Substitutions in a nanobody designed against a leucine-rich repeat protein from Nostocales

Target, a leucine-rich repeat domain-containing protein (possibly a single domain of it): MTEAELLQVIEKAARDGVTKLDLRFNQLSSLPAEIGQLTNLKILRLRGNPLPIPPEILDRPKPGDVKKILNFYFLLQ

Starting nanobody (VHH): QVQLVESGGGSVQAGGSLRLSCAASGSTFSIGIVGWFRQAPGKEREGVAALFWDDGDTYYANSVKGRFTVSLDNAKNTVYLQMNSLKPEDTALYYCAAIVYIPTDGSKYAFEKYWGQGTQVTVSA

The target site was largely helical. It combined a hydrophobic surface (Leu70, Phe72, Phe74, Leu75, Leu76) with polar Asn71, basic Lys67 and Lys68, and patches around Gly36 and Pro54. The nanobody met it with all three CDRs and framework Phe37. Residues were numbered sequentially along each chain, without an antibody numbering scheme.

All structures and binding outcomes were computed predictions; none was measured experimentally. Each candidate was compared with the template, the best design up to that point. Substitutions always refer to the nanobody.

1. Y109F left predicted affinity essentially unchanged. In CDR3, Tyr109 had only grazed target Gly36 and Thr39, and Phe109 made no lasting contact. The hydroxyl apparently contributed little, and the starting design remained the template.

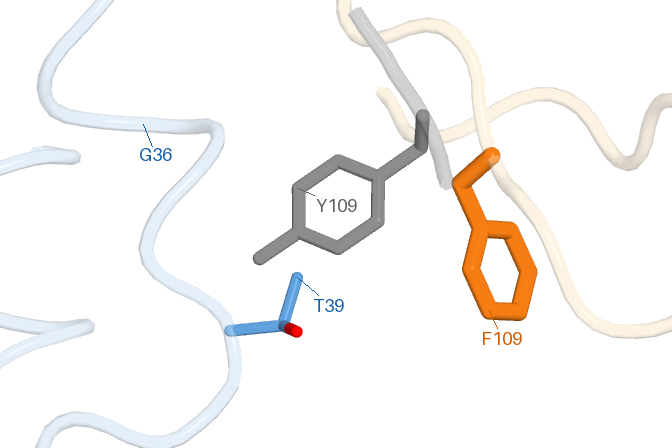
Y109F near target Gly36 and Thr39, with the old side chain gray, the new one orange and target residues blue. The close-ups each come from a single predicted structure, whose polar contacts are dashed; the text counts only contacts that most of the models share.

2. G32S with K113N gave a large predicted loss, and the complex could not be modelled reliably. CDR1 Gly32 had lightly touched target Asn71. CDR3 Lys113 had rested against target Leu75 and hydrogen-bonded to the backbone of Leu75 and Gln77. The shorter asparagine may have lacked that reach, although neither substitution was tested alone.

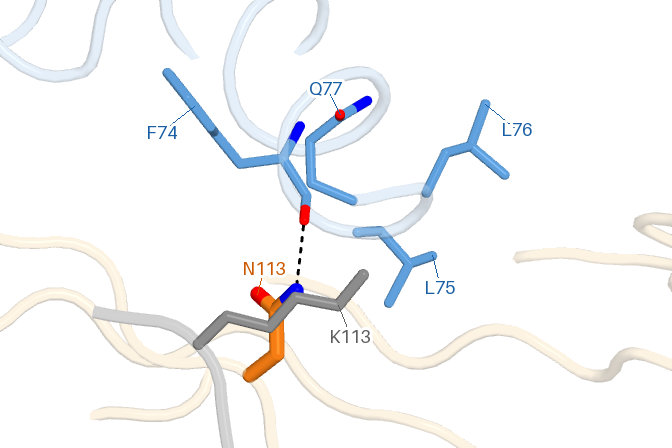
K113N beside target Phe74, Leu75, Leu76 and Gln77.

3. V34D with G35R was computed to be highly unfavorable. No dependable binding mode emerged. Both original CDR1 residues had only brushed target Leu75, so lost contacts explained little. Placing charges beside a hydrophobic surface, or disturbing the nanobody's own packing, may have been responsible.

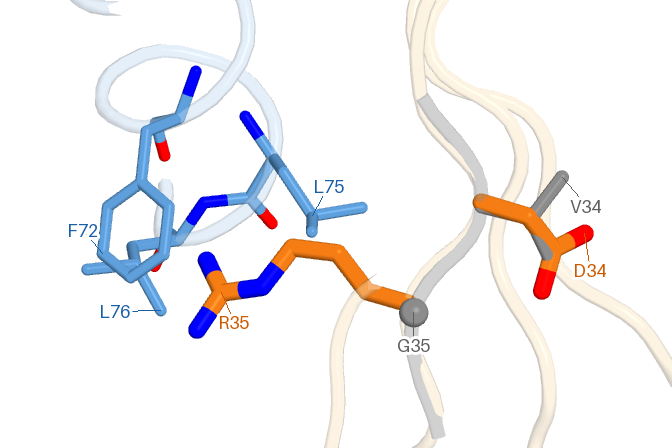
V34D and G35R laid onto the template's pose, near target Phe72, Leu75 and Leu76.

4. With F111L, predicted affinity held steady. CDR3 Phe111 had covered target Gly36, Leu70 and Phe74, whereas leucine retained only Phe74. A smaller hydrophobic group thus seemed sufficient, but the template kept phenylalanine.

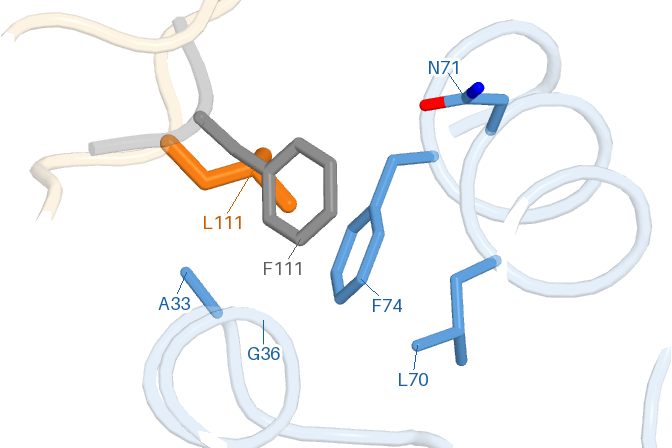
F111L among target Gly36, Leu70, Asn71 and Phe74.

5. Predicted affinity fell sharply with D55Y and K113F. The candidate's placement was too uncertain to assign contacts. Tyrosine could not reproduce the salt bridge from CDR2 Asp55 to target Lys68, and the phenylalanine side chain could not donate Lys113's hydrogen bonds. Either change may have mattered.

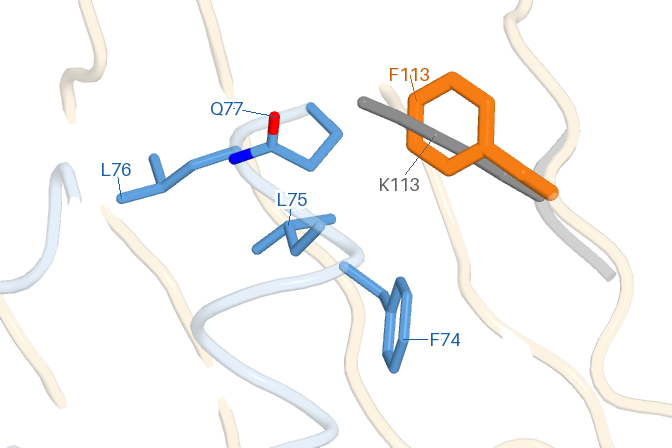
K113F laid onto the template's pose, beside target Phe74, Leu75, Leu76 and Gln77.

6. Y59K, I99M and K113Q together produced a large predicted loss. Again, no reliable complex was obtained. CDR2 Tyr59 had lain against target Pro54, Glu56 and Phe72, and CDR3 Ile99 against target Phe74 and Leu75. Flexible replacements may have fitted these surfaces poorly. Replacement of Lys113 had also recurred among the losses, though always with other substitutions.

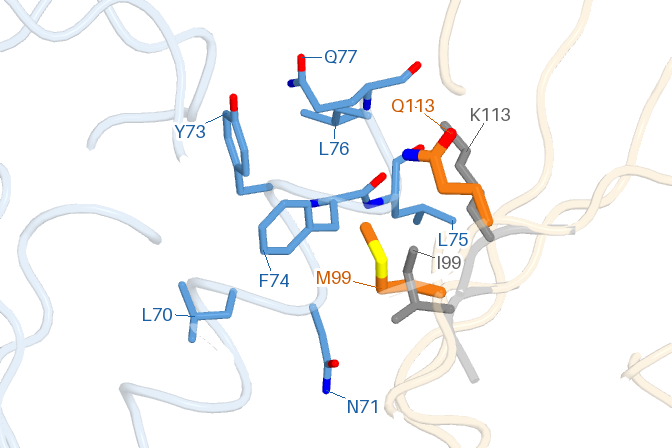
I99M and K113Q laid onto the template's pose, near target Asn71, Phe74, Leu75 and Gln77.

7. I33N with F52R was computed to be strongly unfavorable, leaving the binding orientation unresolved. CDR1 Ile33 had nestled against target Asn71, Phe72 and Leu75, and CDR2 Phe52 against target Lys68 and Phe72. The pair probably stripped hydrophobic cover from Phe72, while the arginine may have been repelled by Lys68.

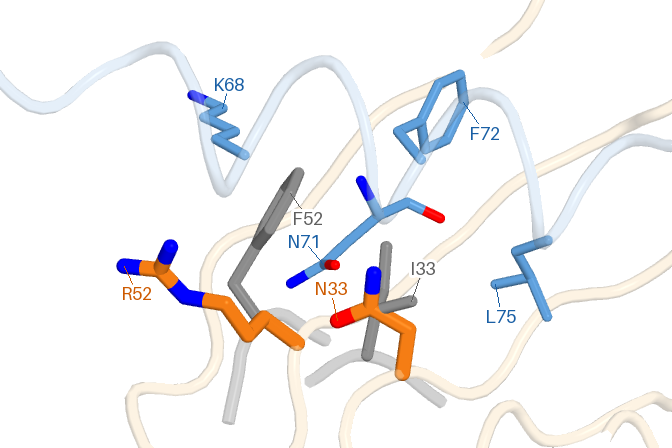
I33N and F52R with target Lys68, Asn71, Phe72 and Leu75.

8. Predicted affinity fell with D55N, Y59S and Y101F. Neutral Asn55 gave up the salt bridge and only skimmed target Lys68. Ser59 still touched target Phe72 but no longer reached Pro54 or Glu56. In CDR3, Phe101 stayed against target Lys67 but lost the tyrosine's packing and hydrogen bond with Asn71. The cost could not be divided among these changes.

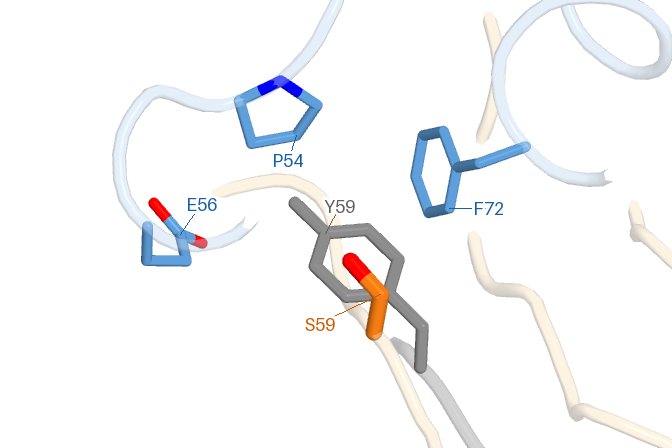
Y59S near target Pro54, Glu56 and Phe72.

9. F52Y was computed to be neutral and was not retained. Tyrosine preserved the ring's contacts with target Lys68 and Phe72 and added a hydrogen bond to the Lys68 backbone. Nanobody Ile99 gained contact with target Asn71, but Tyr101 lost its hold on that residue, and nanobody Asp54 lost its salt bridge to target Lys67. These changes may have cancelled out.

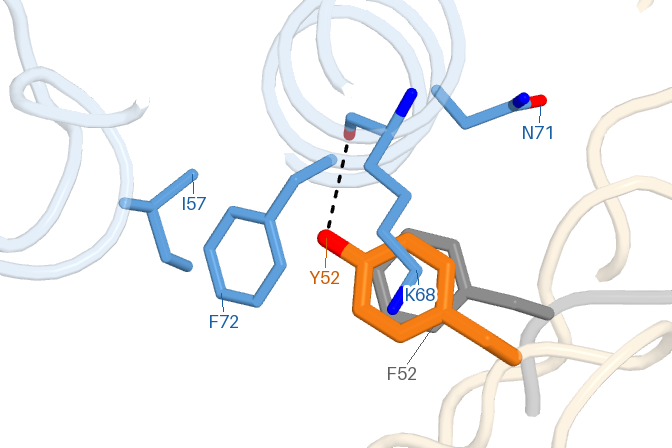
F52Y with target Ile57, Lys68, Asn71 and Phe72.

10. F52W, Y101N and S107L gave a predicted gain and defined a new template. Trp52 kept target Lys68 and Phe72, extended to target Ile57 and hydrogen-bonded to the Lys68 backbone. Asn101 preserved the contact with target Lys67 and the hydrogen bond to Asn71. CDR3 Leu107 grazed target Gln37 and Thr39, where serine had made no stable contact. Elsewhere, nanobody Tyr59 reached target Ile57, Ile99 reached target Asn71, and Tyr109 formed a backbone-to-backbone hydrogen bond with target Gly36. The broader indole ring plausibly helped, but its effect was not isolated.

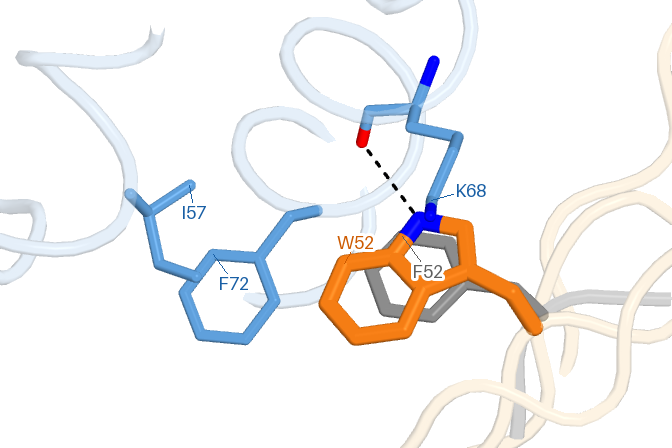
F52W against target Ile57, Lys68 and Phe72.

11. E112M made no appreciable difference to predicted affinity. Neither glutamate nor methionine at this CDR3 position engaged the target consistently, and the template was kept.

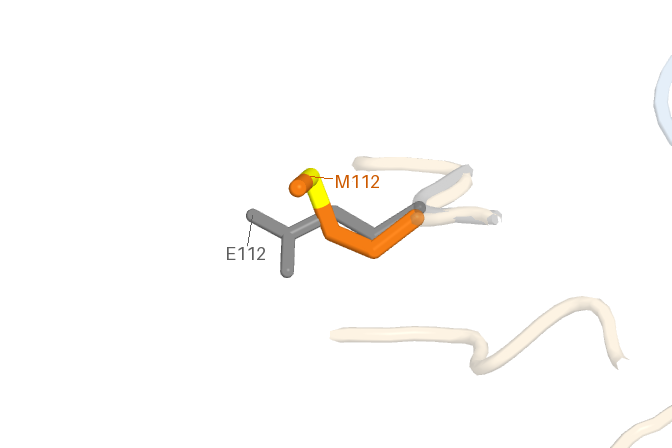
E112M, with no target residue close enough to be drawn.

12. A large predicted loss followed I33L, W52P and D55Q. Leu33 maintained isoleucine's contacts, but Pro52 and Gln55 both disengaged, removing the indole's packing and hydrogen bond and the salt bridge to target Lys68. Nanobody Tyr59 also lost target Glu56, while Tyr109 and Phe111 lost target Gly36. The pattern suggested that the CDR2 changes had loosened the wider interface.

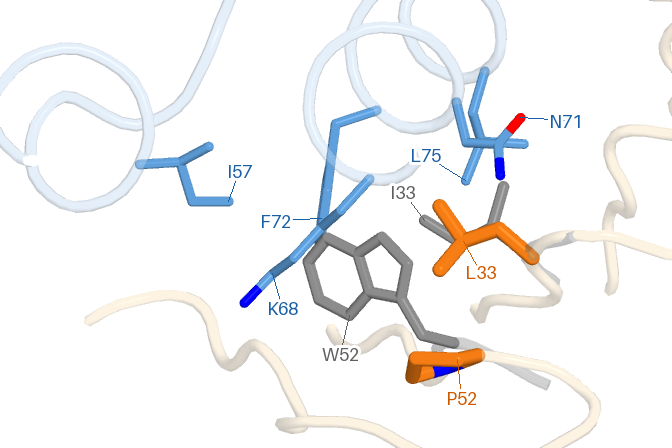
I33L and W52P near target Ile57, Lys68, Asn71, Phe72 and Leu75.

13. A110E left predicted affinity about level. This CDR3 position made no persistent target contact with either side chain, so the added charge apparently found no partner. It was not carried forward.

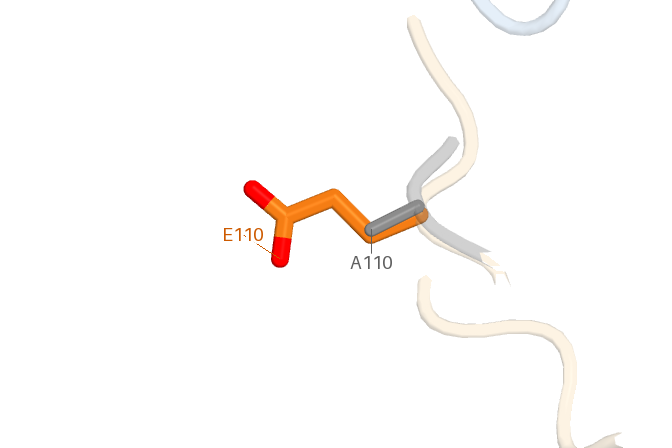
A110E, with no target residue within drawing distance.

14. Predicted affinity rose with D57E and K108G, and this candidate became the template. CDR2 Asp57 had formed a salt bridge with target Lys68; glutamate, one methylene longer, bridged both Lys68 and Arg60. In CDR3, Gly108 exchanged lysine's packing against target Gln37 for glancing contacts with Gly36, Gln37 and Thr39. Nanobody Tyr109 traded target Thr39 for Lys67. The added ion pair was a plausible cause, though glycine's flexibility may also have contributed.

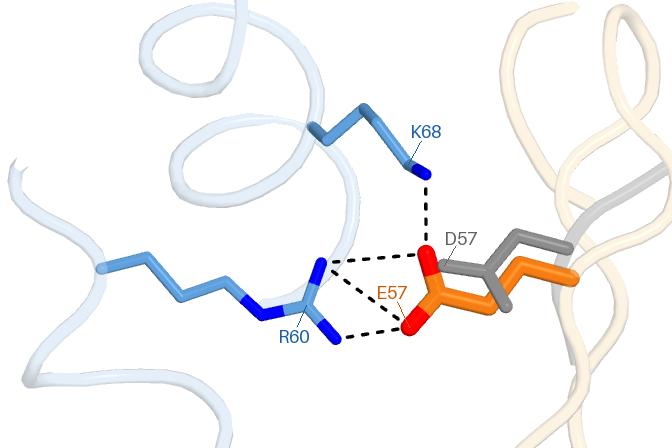
D57E with target Arg60 and Lys68.

15. G32S, A97G and F111M were together computed to be unfavorable. Ser32 gained a hydrogen bond to target Asn71, and CDR3 Gly97, like alanine, only brushed target Leu75. Met111 retained only target Phe74, and nanobody Trp52 lost target Ile57. New contacts from nanobody Arg45, Ala50 and Lys113 to target Leu76, Phe72 and Phe74, respectively, did not compensate. Because Leu111 had shed the same contacts as methionine without penalty, the cause remained unclear.

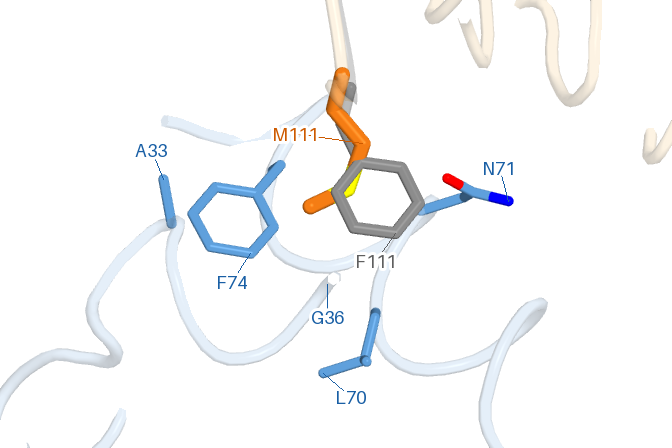
F111M among target Gly36, Leu70, Asn71 and Phe74.

16. With E57P and F111R, predicted affinity fell steeply. Pro57 lost the salt bridges to target Arg60 and Lys68, keeping only a faint contact with the latter. Arg111 lost target Gly36 but remained against Leu70 and Phe74 and hydrogen-bonded to Asn71. That bond seemingly could not offset the missing ion pairs, a charge on a hydrophobic patch, or both.

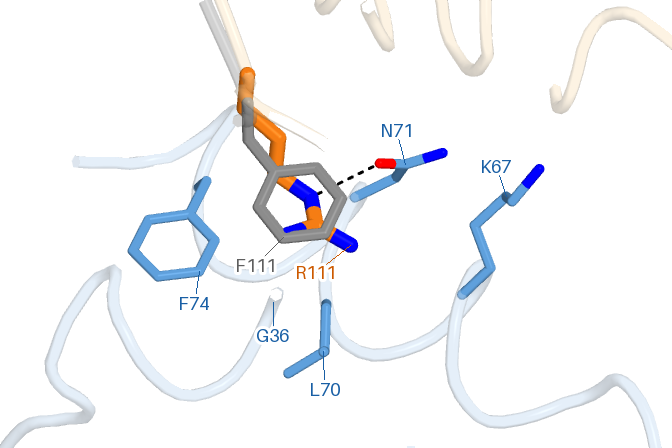
F111R near target Gly36, Lys67, Leu70, Asn71 and Phe74.

17. I33V, D55Y and Y59R brought a predicted loss. The smaller Val33 no longer reached target Phe72, and Tyr55 leaned on target Lys68 without a salt bridge. Arg59 kept target Pro54, Ile57 and Phe72 and formed a salt bridge with Glu56. Nanobody Ala50 gained target Phe72, but Trp52 lost target Ile57 and Glu57 lost target Arg60. The new ion pair apparently did not repay the combined losses.

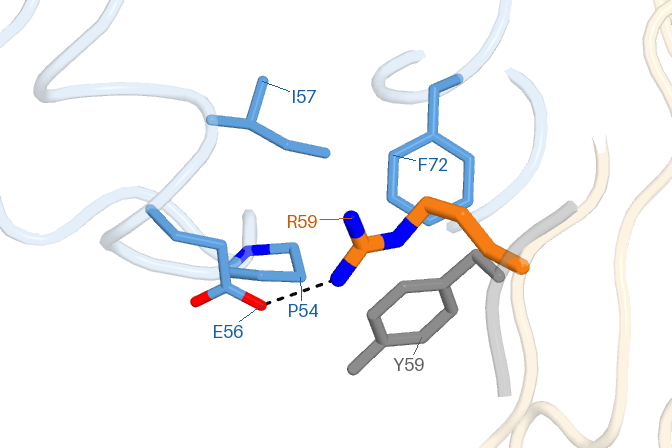
Y59R with target Pro54, Glu56, Ile57 and Phe72.

18. Y109I raised predicted affinity and was adopted. Isoleucine kept the backbone-to-backbone hydrogen bond with target Gly36 but lost tyrosine's contact with target Lys67. The contacts did not explain the gain; a β-branched side chain may have steadied the loop.

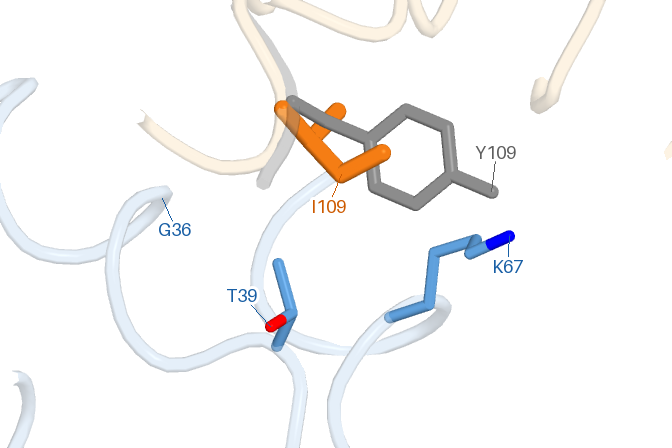
Y109I near target Gly36, Thr39 and Lys67.

Candidate 18 was the best design overall, carrying F52W, D57E, Y101N, S107L, K108G and Y109I. Its interface was modelled with confidence, and its predicted affinity was far above that of the starting design.

Final nanobody: QVQLVESGGGSVQAGGSLRLSCAASGSTFSIGIVGWFRQAPGKEREGVAALWWDDGETYYANSVKGRFTVSLDNAKNTVYLQMNSLKPEDTALYYCAAIVNIPTDGLGIAFEKYWGQGTQVTVSA

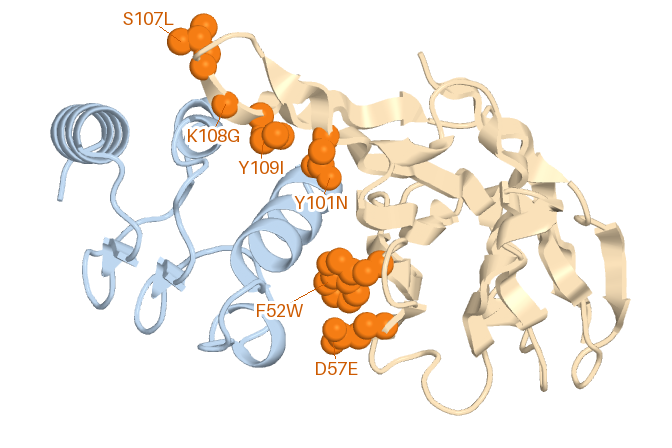
The final complex, with the target pale blue, the nanobody pale orange and side chains that differ from the start shown as orange spheres.

The predictions favored hydrophobic cover of target Leu70, Phe72, Phe74, Leu75 and Leu76 by nanobody Ile33, Phe37, Ile99 and Phe111, with leucine tolerated at 111. They favored aromatic rings at nanobody positions 52 and 59, with Trp52 and Tyr59 spanning target Ile57 and Phe72. Acids suited the adjoining basic patch, where nanobody Asp55 paired with target Lys68 and the longer Glu57 also reached Arg60. In CDR3, the favored arrangement had Asn101 hydrogen-bonding to target Asn71, Lys113 to the backbone of target Leu75, and the backbone of Ile109 to that of target Gly36.

Predicted losses accompanied removal of the acids at nanobody positions 55 and 57, replacement of Tyr59 or Lys113, proline or arginine at 52, and polar or charged side chains at 33 to 35 or 111. These cautions all came from combined substitutions, so individual costs remained uncertain. The changes tried at positions 110 and 112, which made no sustained target contact, offered no predicted benefit.